Q: How does this 68-residue minibinder sit on its target, the twitching motility protein PilT from Cyanophyceae?

Target: MRIDEALVGVSRLFLDTAPVIYQVERIPHFMDVIDPIFDRLDRDITSVISPVTLAECLGAAIRLNLVTLEQTYLNLLDRKDVIFVETTLAIARETARIRFKYNFLQLADALQVATALQSGCEAFLTNNAQLKQVKELRMLVVKEMQV

Starting design: MISRKAVAAFIEEVKEKIFPSGNIDGIEHAITFMKRYLASGALLTEADKERVREFIAEAEKALAEARQ

Co-folded model of the target and the binder:
């Protein structure tokens, strides 16, 4: 799927953990897709991340005790084109509904989906192809996209 | 975008914390991160690029020592 076609009508894009790691750590295999997508975030798409996104992104920095790497991820919260959405009661209820409907989802994945839905995201950027089974959101799988 | 000051701080932190510990995972992560950063087309001065290349060389030596 071409990026410009995949993003038609998208004003809010939920960012799963993997795309954020790809961007920050410049994973070469995915940068041809990741760079154009994040360029749109600078211009006309607001992105949404959750506590789950952040917690998973910080894993290497915490394990290795690298404060500078941790700060690089935390600086995402300062961007005007990024909204950090805390886990509310409404999101928790939606998480339970999503897990009931899609019982193959791990709790973290259901939290991500529920956060995207409750935040009004039209699309969800991930590299987990299993999430394509969730029909409530336009699932954009990085490894299946092209310029 | 990672800043020039952030790159320098990262390099110094890795040299201070990771190289002495012999932490193979940490050294490998730092090498990979800096190689990707150098290759990404990020807007760096030639002096910054040289600093990163120098760090990568130091890190590869530290990695070889840690693996012995």
């Amino acid at each position: 799927m071409r990026i410009d076609e995949a993003l038609v009508g998208v004003s809010r894009l939920f960012l799963d953990t993997a795309p954020v790691i790809y961007q920050v750590e410049r994973i070469p295999h995915f940068m041809d897709v990741i760079d154009p997508i994040f360029d749109r975030l600078d211009r006309d798409i607001t992105s949404v991340i959750s506590p789950v996104t952040l917690a998973e992104c910080l894993g290497a920095a915490i394990r290795l005790n690298l404060v500078t790497l941790e700060q690089t991820y935390l600086n995402l919260l300062d961007r005007k084109d990024v909204i950090f959405v805390e886990t509310t009661l409404a999101i928790a209820r939606e998480t339970a509904r999503i897990r009931f409907k899609y019982n193959f989802l791990q709790l973290a994945d259901a939290l991500q989906v529920a956060t995207a839905l409750q935040s009004g995201c039209e699309a969800f950027l991930t590299n987990n192809a299993q999430l394509k089974q969730v029909k409530e959101l336009r699932m954009l799988v990085v490894k299946e996209m092209q310029v | 975008m990672i800043s020039r000051k952030a790159v320098a701080a990262f390099i110094e932190e890795v040299k201070e914390k990771i190289f002495p510990s012999g932490n193979i995972d940490g050294i490998e992560h730092a090498i990979t991160f800096m190689k990707r950063y150098l290759a990404s087309g990020a807007l760096l001065t030639e002096a910054d690029k040289e600093r990163v290349r120098e760090f990568i060389a130091e890190a590869e030596k530290a990695l070889a020592e840690a693996r012995q």

A: Every structure and binding effect described here is a computed prediction, with no measurement behind it. The binder uses two helices. On helix 1, Phe10, Glu13, Lys17 and Ile18 meet the target stretch from Asn65 to Thr68, where a loop runs into a helix. On helix 2, His29, Phe33, Arg36 and Ser40 lie along target Glu25 to Pro28, with His29 also reaching target Leu64. Each variant is compared with the template, meaning the best design so far.

Q: What does F10G do in helix 1?

A: The modelled interface deteriorates, so the template stays. Binder Phe10 rests against target Thr68, while the glycine variant cannot be placed reliably. Glycine removes the ring and favors helices poorly, and either effect could contribute.

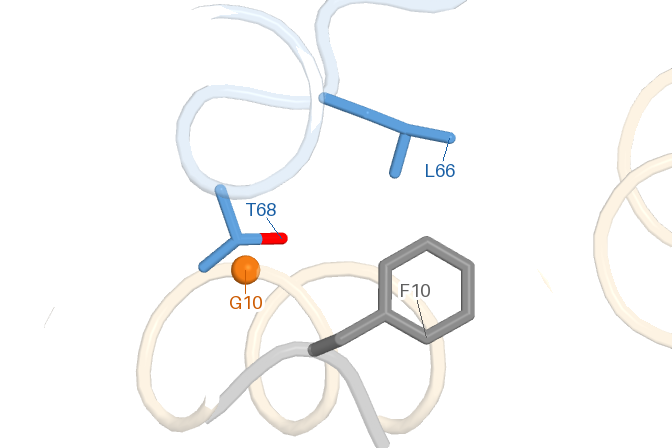
F10G is laid onto the template's pose near target Leu66 and Thr68, with the old side chain gray, the new residue orange and target residues blue. Here and below, any dashes link polar atoms that lie close in one sampled model; only those that persist from model to model count as bonds in the text.

Q: And F33L, in helix 2?

A: It improves the modelled interface and becomes the template. Both phenylalanine and leucine lie against target Glu25, so the contacts do not explain the gain. The smaller hydrophobic side chain may simply fit more comfortably.

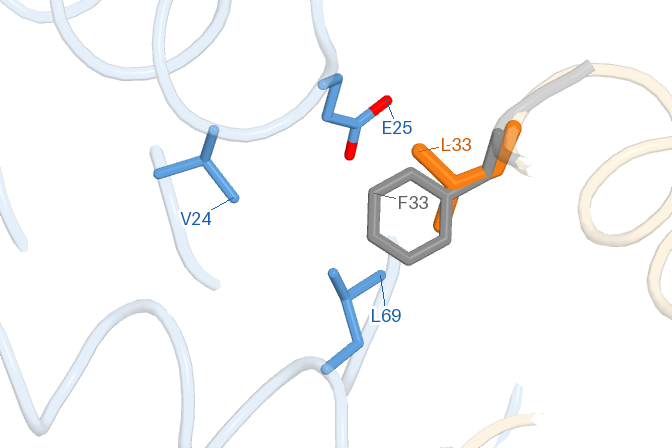
F33L is shown with target Val24, Glu25 and Leu69.

Q: What about two aspartates in that helix, G26D/R36D?

A: The modelled interface deteriorates sharply, and neither mutation is kept. In the template, binder Gly26 grazes target Leu64, while binder Arg36 forms a salt bridge with target Glu25 and lies against Arg26 and Pro28. The variant has no dependable pose. Asp36 might repel Glu25, and Asp26 might put charge beside a hydrophobic residue, but their effects cannot be separated.

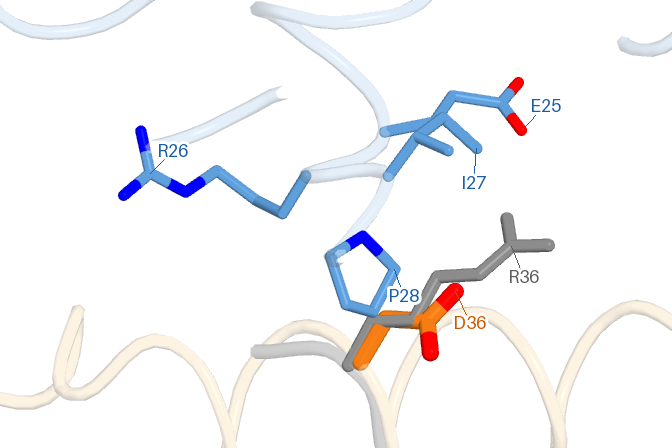
R36D is overlaid on the template's pose beside target Glu25, Arg26, Ile27 and Pro28.

Q: How does S40Y fare, at the end of helix 2?

A: The modelled interface deteriorates, and serine stays. Binder Ser40 hydrogen-bonds to target Arg26 through its side chain. Tyrosine bonds to Arg26 through its backbone instead and leans on target Pro28, which apparently does not make up for losing the small, well-placed hydroxyl.

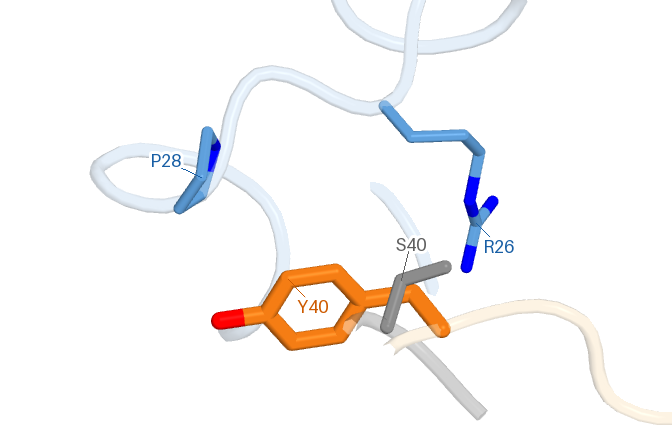
S40Y appears beside target Arg26 and Pro28.

Q: And S40E at the same position?

A: Here too the modelled interface deteriorates, leaving the template unchanged. Glutamate could in principle pair with target Arg26, but it only rests against it. Both replacements lose serine's side-chain hydrogen bond, suggesting that its geometry matters more than added size or opposite charge.

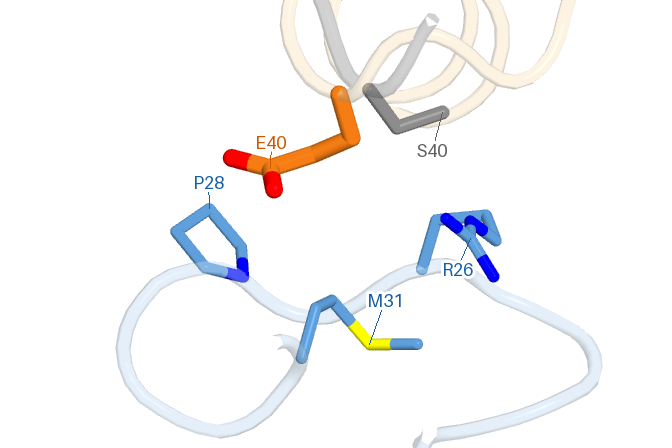
S40E is drawn with target Arg26, Pro28 and Met31.

Q: Back in helix 1, what happens with E13A?

A: The modelled interface deteriorates greatly, so Glu13 is retained. This binder glutamate lies along target Leu66, Val67 and Thr68, hydrogen-bonding to the backbone of the latter two and to the Thr68 side chain. A carboxylate suits the exposed backbone amides at the start of a helix. Alanine cannot make those bonds, which probably explains why the variant has no reliable placement.

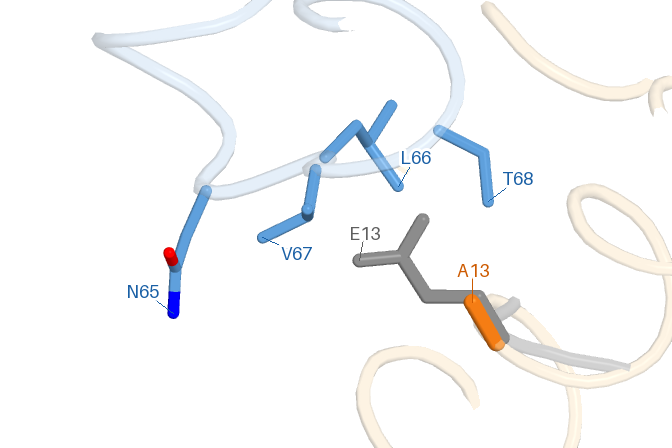
E13A is laid onto the template's pose by target Asn65, Leu66, Val67 and Thr68.

Q: What about I2V, in the binder's N-terminal loop?

A: The modelled interface is essentially unchanged, and the template keeps isoleucine. Neither residue holds a consistent contact with the target here, so trimming one carbon has little to disturb.

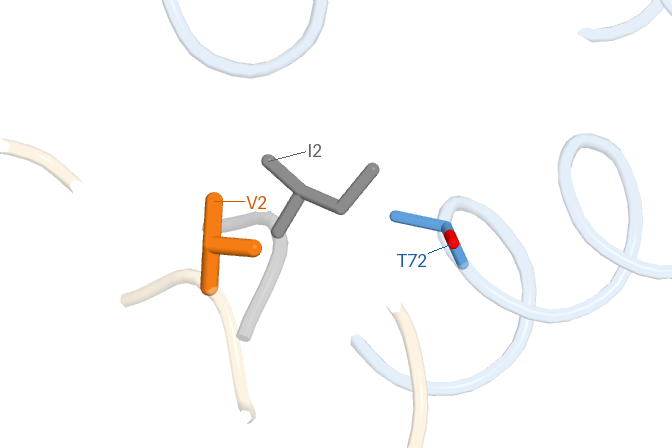
I2V is shown with target Thr72.

Q: What does R36N do in helix 2?

A: The modelled interface improves greatly, making this the new template. Binder Asn36 gives up arginine's salt bridge to target Glu25 and hydrogen-bonds to that residue's backbone, while still lying against target Arg26 and Pro28. Arg26 also gains a hydrogen bond from the backbone of binder Ser40 and contact with binder Ala42. The short, neutral amide may let the helix settle closer. Shortness alone seems insufficient, since aspartate, in the earlier double mutation, is similar in size but cannot donate such a bond.

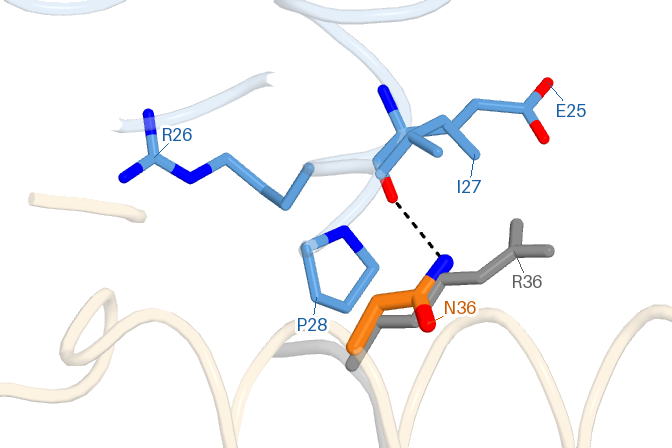
R36N appears among target Glu25, Arg26, Ile27 and Pro28.

Q: And next door, Y37Q?

A: With this mutation the modelled interface deteriorates, so tyrosine stays. Binder Tyr37 lies against target Arg26, whereas glutamine hydrogen-bonds to the backbone of target Val24. The newly gained contacts of binder Ser40 and Ala42 with Arg26 also vanish. In this template, the ring seems to help hold that arginine against the binder.

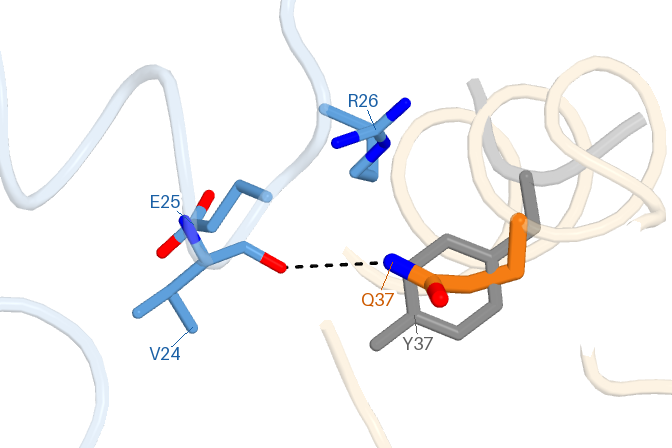
Y37Q is drawn beside target Val24, Glu25 and Arg26.

Q: How does I18E turn out, in helix 1?

A: The modelled interface deteriorates severely, and the mutation is dropped. Binder Ile18 makes hydrophobic contact with Leu66 in the target's loop, and the variant yields no trustworthy pose. Burying a charge against leucine is probably costly.

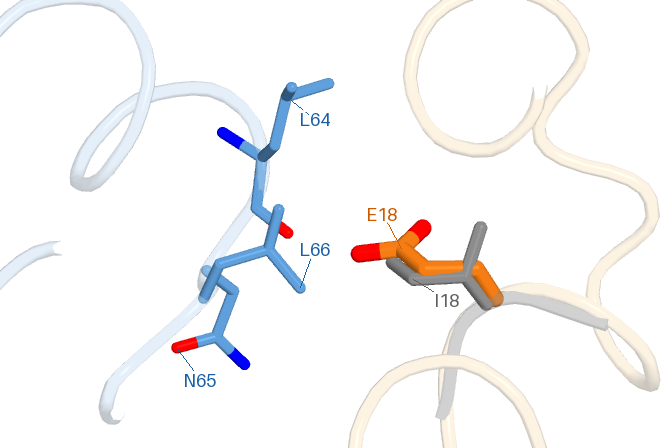
I18E is overlaid on the template's pose near target Leu64, Asn65 and Leu66.

Q: What about A9H/A42R, in helix 1 and the loop after helix 2?

A: The modelled interface improves, and both mutations enter the template. Binder position 9 only brushes target Thr68, before and after. Where Ala42 touched target Arg26, Arg42 reaches target Asp35 and Asp39 and forms salt bridges with both, despite sitting near the like charge of Arg26. Binder His29 gains contact with target Leu66, and binder Tyr37 with target Glu25 and the Val24 backbone, while binder Glu13 loses its packing against Thr68. The salt bridges are a plausible cause, though this pair alone cannot establish that.

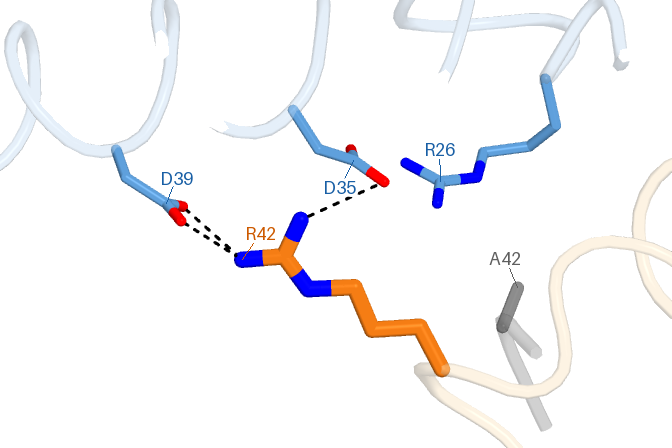
A42R is shown with target Arg26, Asp35 and Asp39.

Q: What happens with I2M, near the N-terminus?

A: The modelled interface improves again, and Met2 is carried forward. In this template binder Ile2 already touches target Thr72, as does methionine. The new contacts lie elsewhere: the backbone of binder Met1 hydrogen-bonds to target Gln23, and binder Leu33 meets target Leu69. Unlike branched isoleucine or valine, flexible methionine may let the terminus settle against the target.

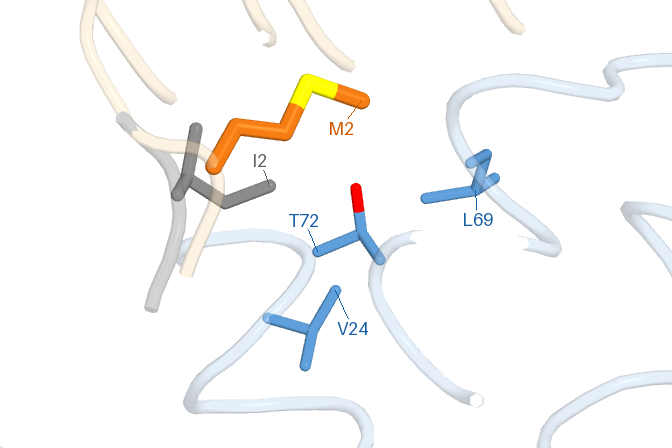
I2M appears with target Val24, Leu69 and Thr72.

Q: And G26A, in helix 2?

A: The modelled interface holds about level, so glycine stays. Alanine's methyl turns a glancing contact with target Leu64 into fuller packing, without an evident predicted benefit.

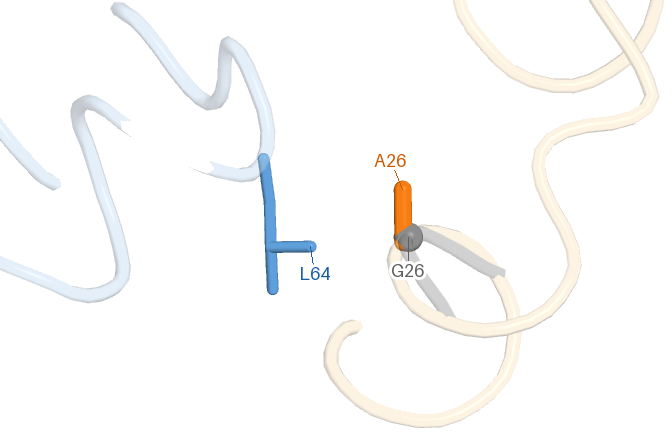
G26A is drawn next to target Leu64.

Q: What does H9A/G41N do?

A: It leaves the modelled interface much as it is, and the template stands. Binder position 9 skims target Thr68 with either residue. In the binder's loop, Gly41 has no lasting target contact and asparagine only grazes target Arg26, so both sites look peripheral.

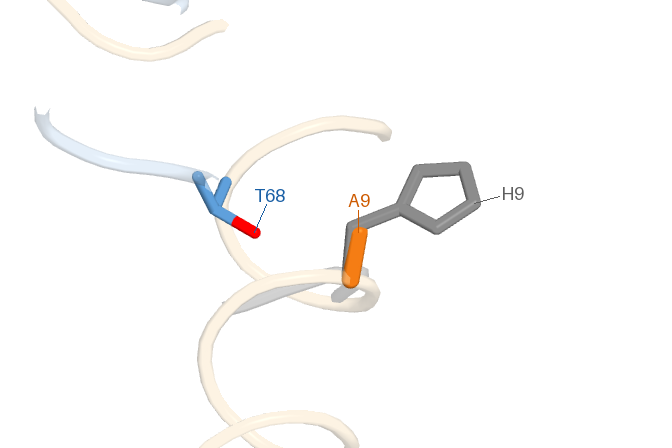
The H9A mutation of H9A/G41N is shown with target Thr68.

Q: And H9A alone?

A: Again the modelled interface hardly changes, and His9 remains. Neither side chain does more than brush target Thr68. Since restoring alanine costs nothing apparent, A42R probably accounts for the earlier gain from A9H/A42R.

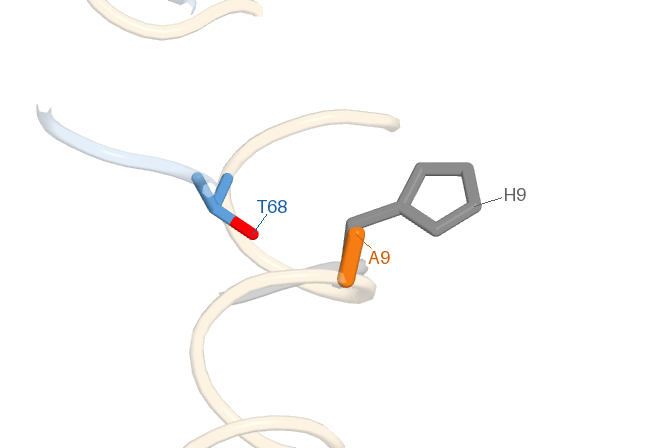
H9A is shown beside target Thr68.

Q: How about D25A, early in helix 2?

A: There is no appreciable change in the modelled interface, so the template keeps aspartate. Binder Asp25 lightly touches target Arg63 and Leu64, and alanine retains only the touch on Leu64. With no salt bridge to Arg63, there seems little to lose.

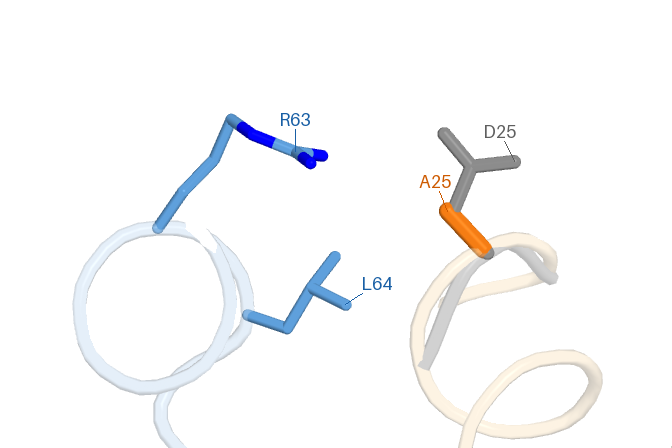
D25A appears near target Arg63 and Leu64.

Q: What comes of combining G26A/Y37Q?

A: The modelled interface stays about the same, and neither mutation is adopted. Binder Ala26 sits more fully against target Leu64 than glycine does. Binder Gln37 keeps tyrosine's hydrogen bond to the target Val24 backbone but loses its packing against Glu25 and Arg26. Binder Met1 gains a backbone-to-backbone bond with target Gln23, while Met2 leaves target Thr72. Y37Q alone is harmful on the earlier template, so either G26A or the intervening mutations may cushion it here.

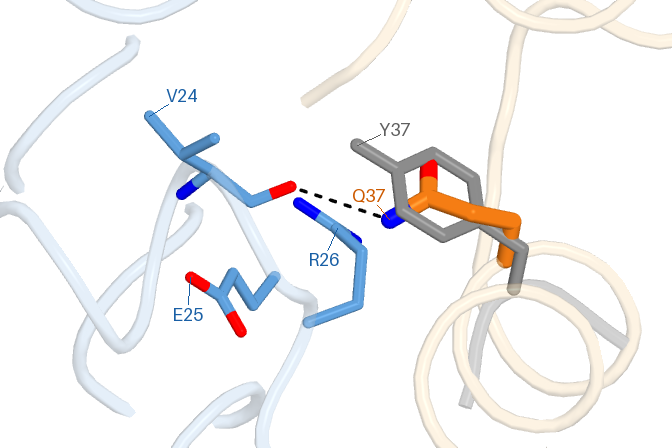
The Y37Q mutation of G26A/Y37Q is drawn with target Val24, Glu25 and Arg26.

Q: Which design ranks best overall?

A: The template carrying I2M/A9H/F33L/R36N/A42R. Its modelled interface is greatly improved over the start and is predicted with confidence.

Final design: MMSRKAVAHFIEEVKEKIFPSGNIDGIEHAITLMKNYLASGRLLTEADKERVREFIAEAEKALAEARQ

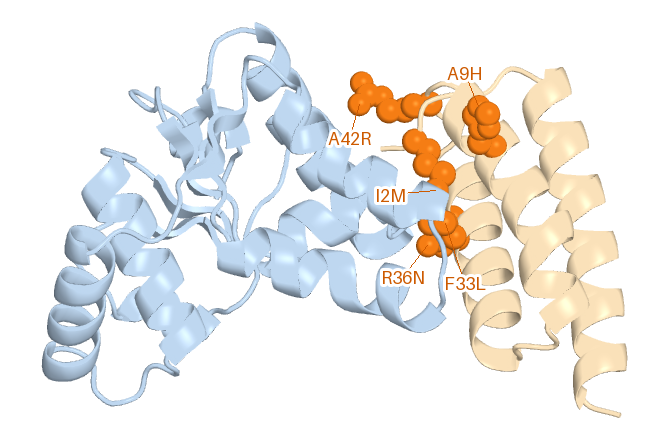
The whole final complex shows the target in pale blue and the binder in pale orange, with side chains that differ from the start as orange spheres.

Q: So what does this target want from a binder?

A: On helix 1, the predictions favor glutamate at 13 to hydrogen-bond with target Val67 and Thr68, flanked by hydrophobic Phe10 and Ile18 around target Leu66. Binder Lys17 and, on helix 2, His29 add hydrogen bonds, though no variant tests them.

Further along helix 2, they favor leucine at 33 against target Glu25 and Leu69, asparagine at 36 for the Glu25 backbone, and serine at 40 for target Arg26. Tyrosine is the safer choice at 37, although its advantage depends on context. In the binder's loops, they favor arginine at 42, facing target Asp35 and Asp39, and methionine at 2, by target Thr72. Binder positions 9, 25 and 41 tolerate the changes tried, and 26 accepts alanine.

The predictions disfavor stripping the side chains at 10 or 13, putting an acidic residue at 18, pairing aspartates at 26 and 36, and replacing Ser40 with tyrosine or glutamate.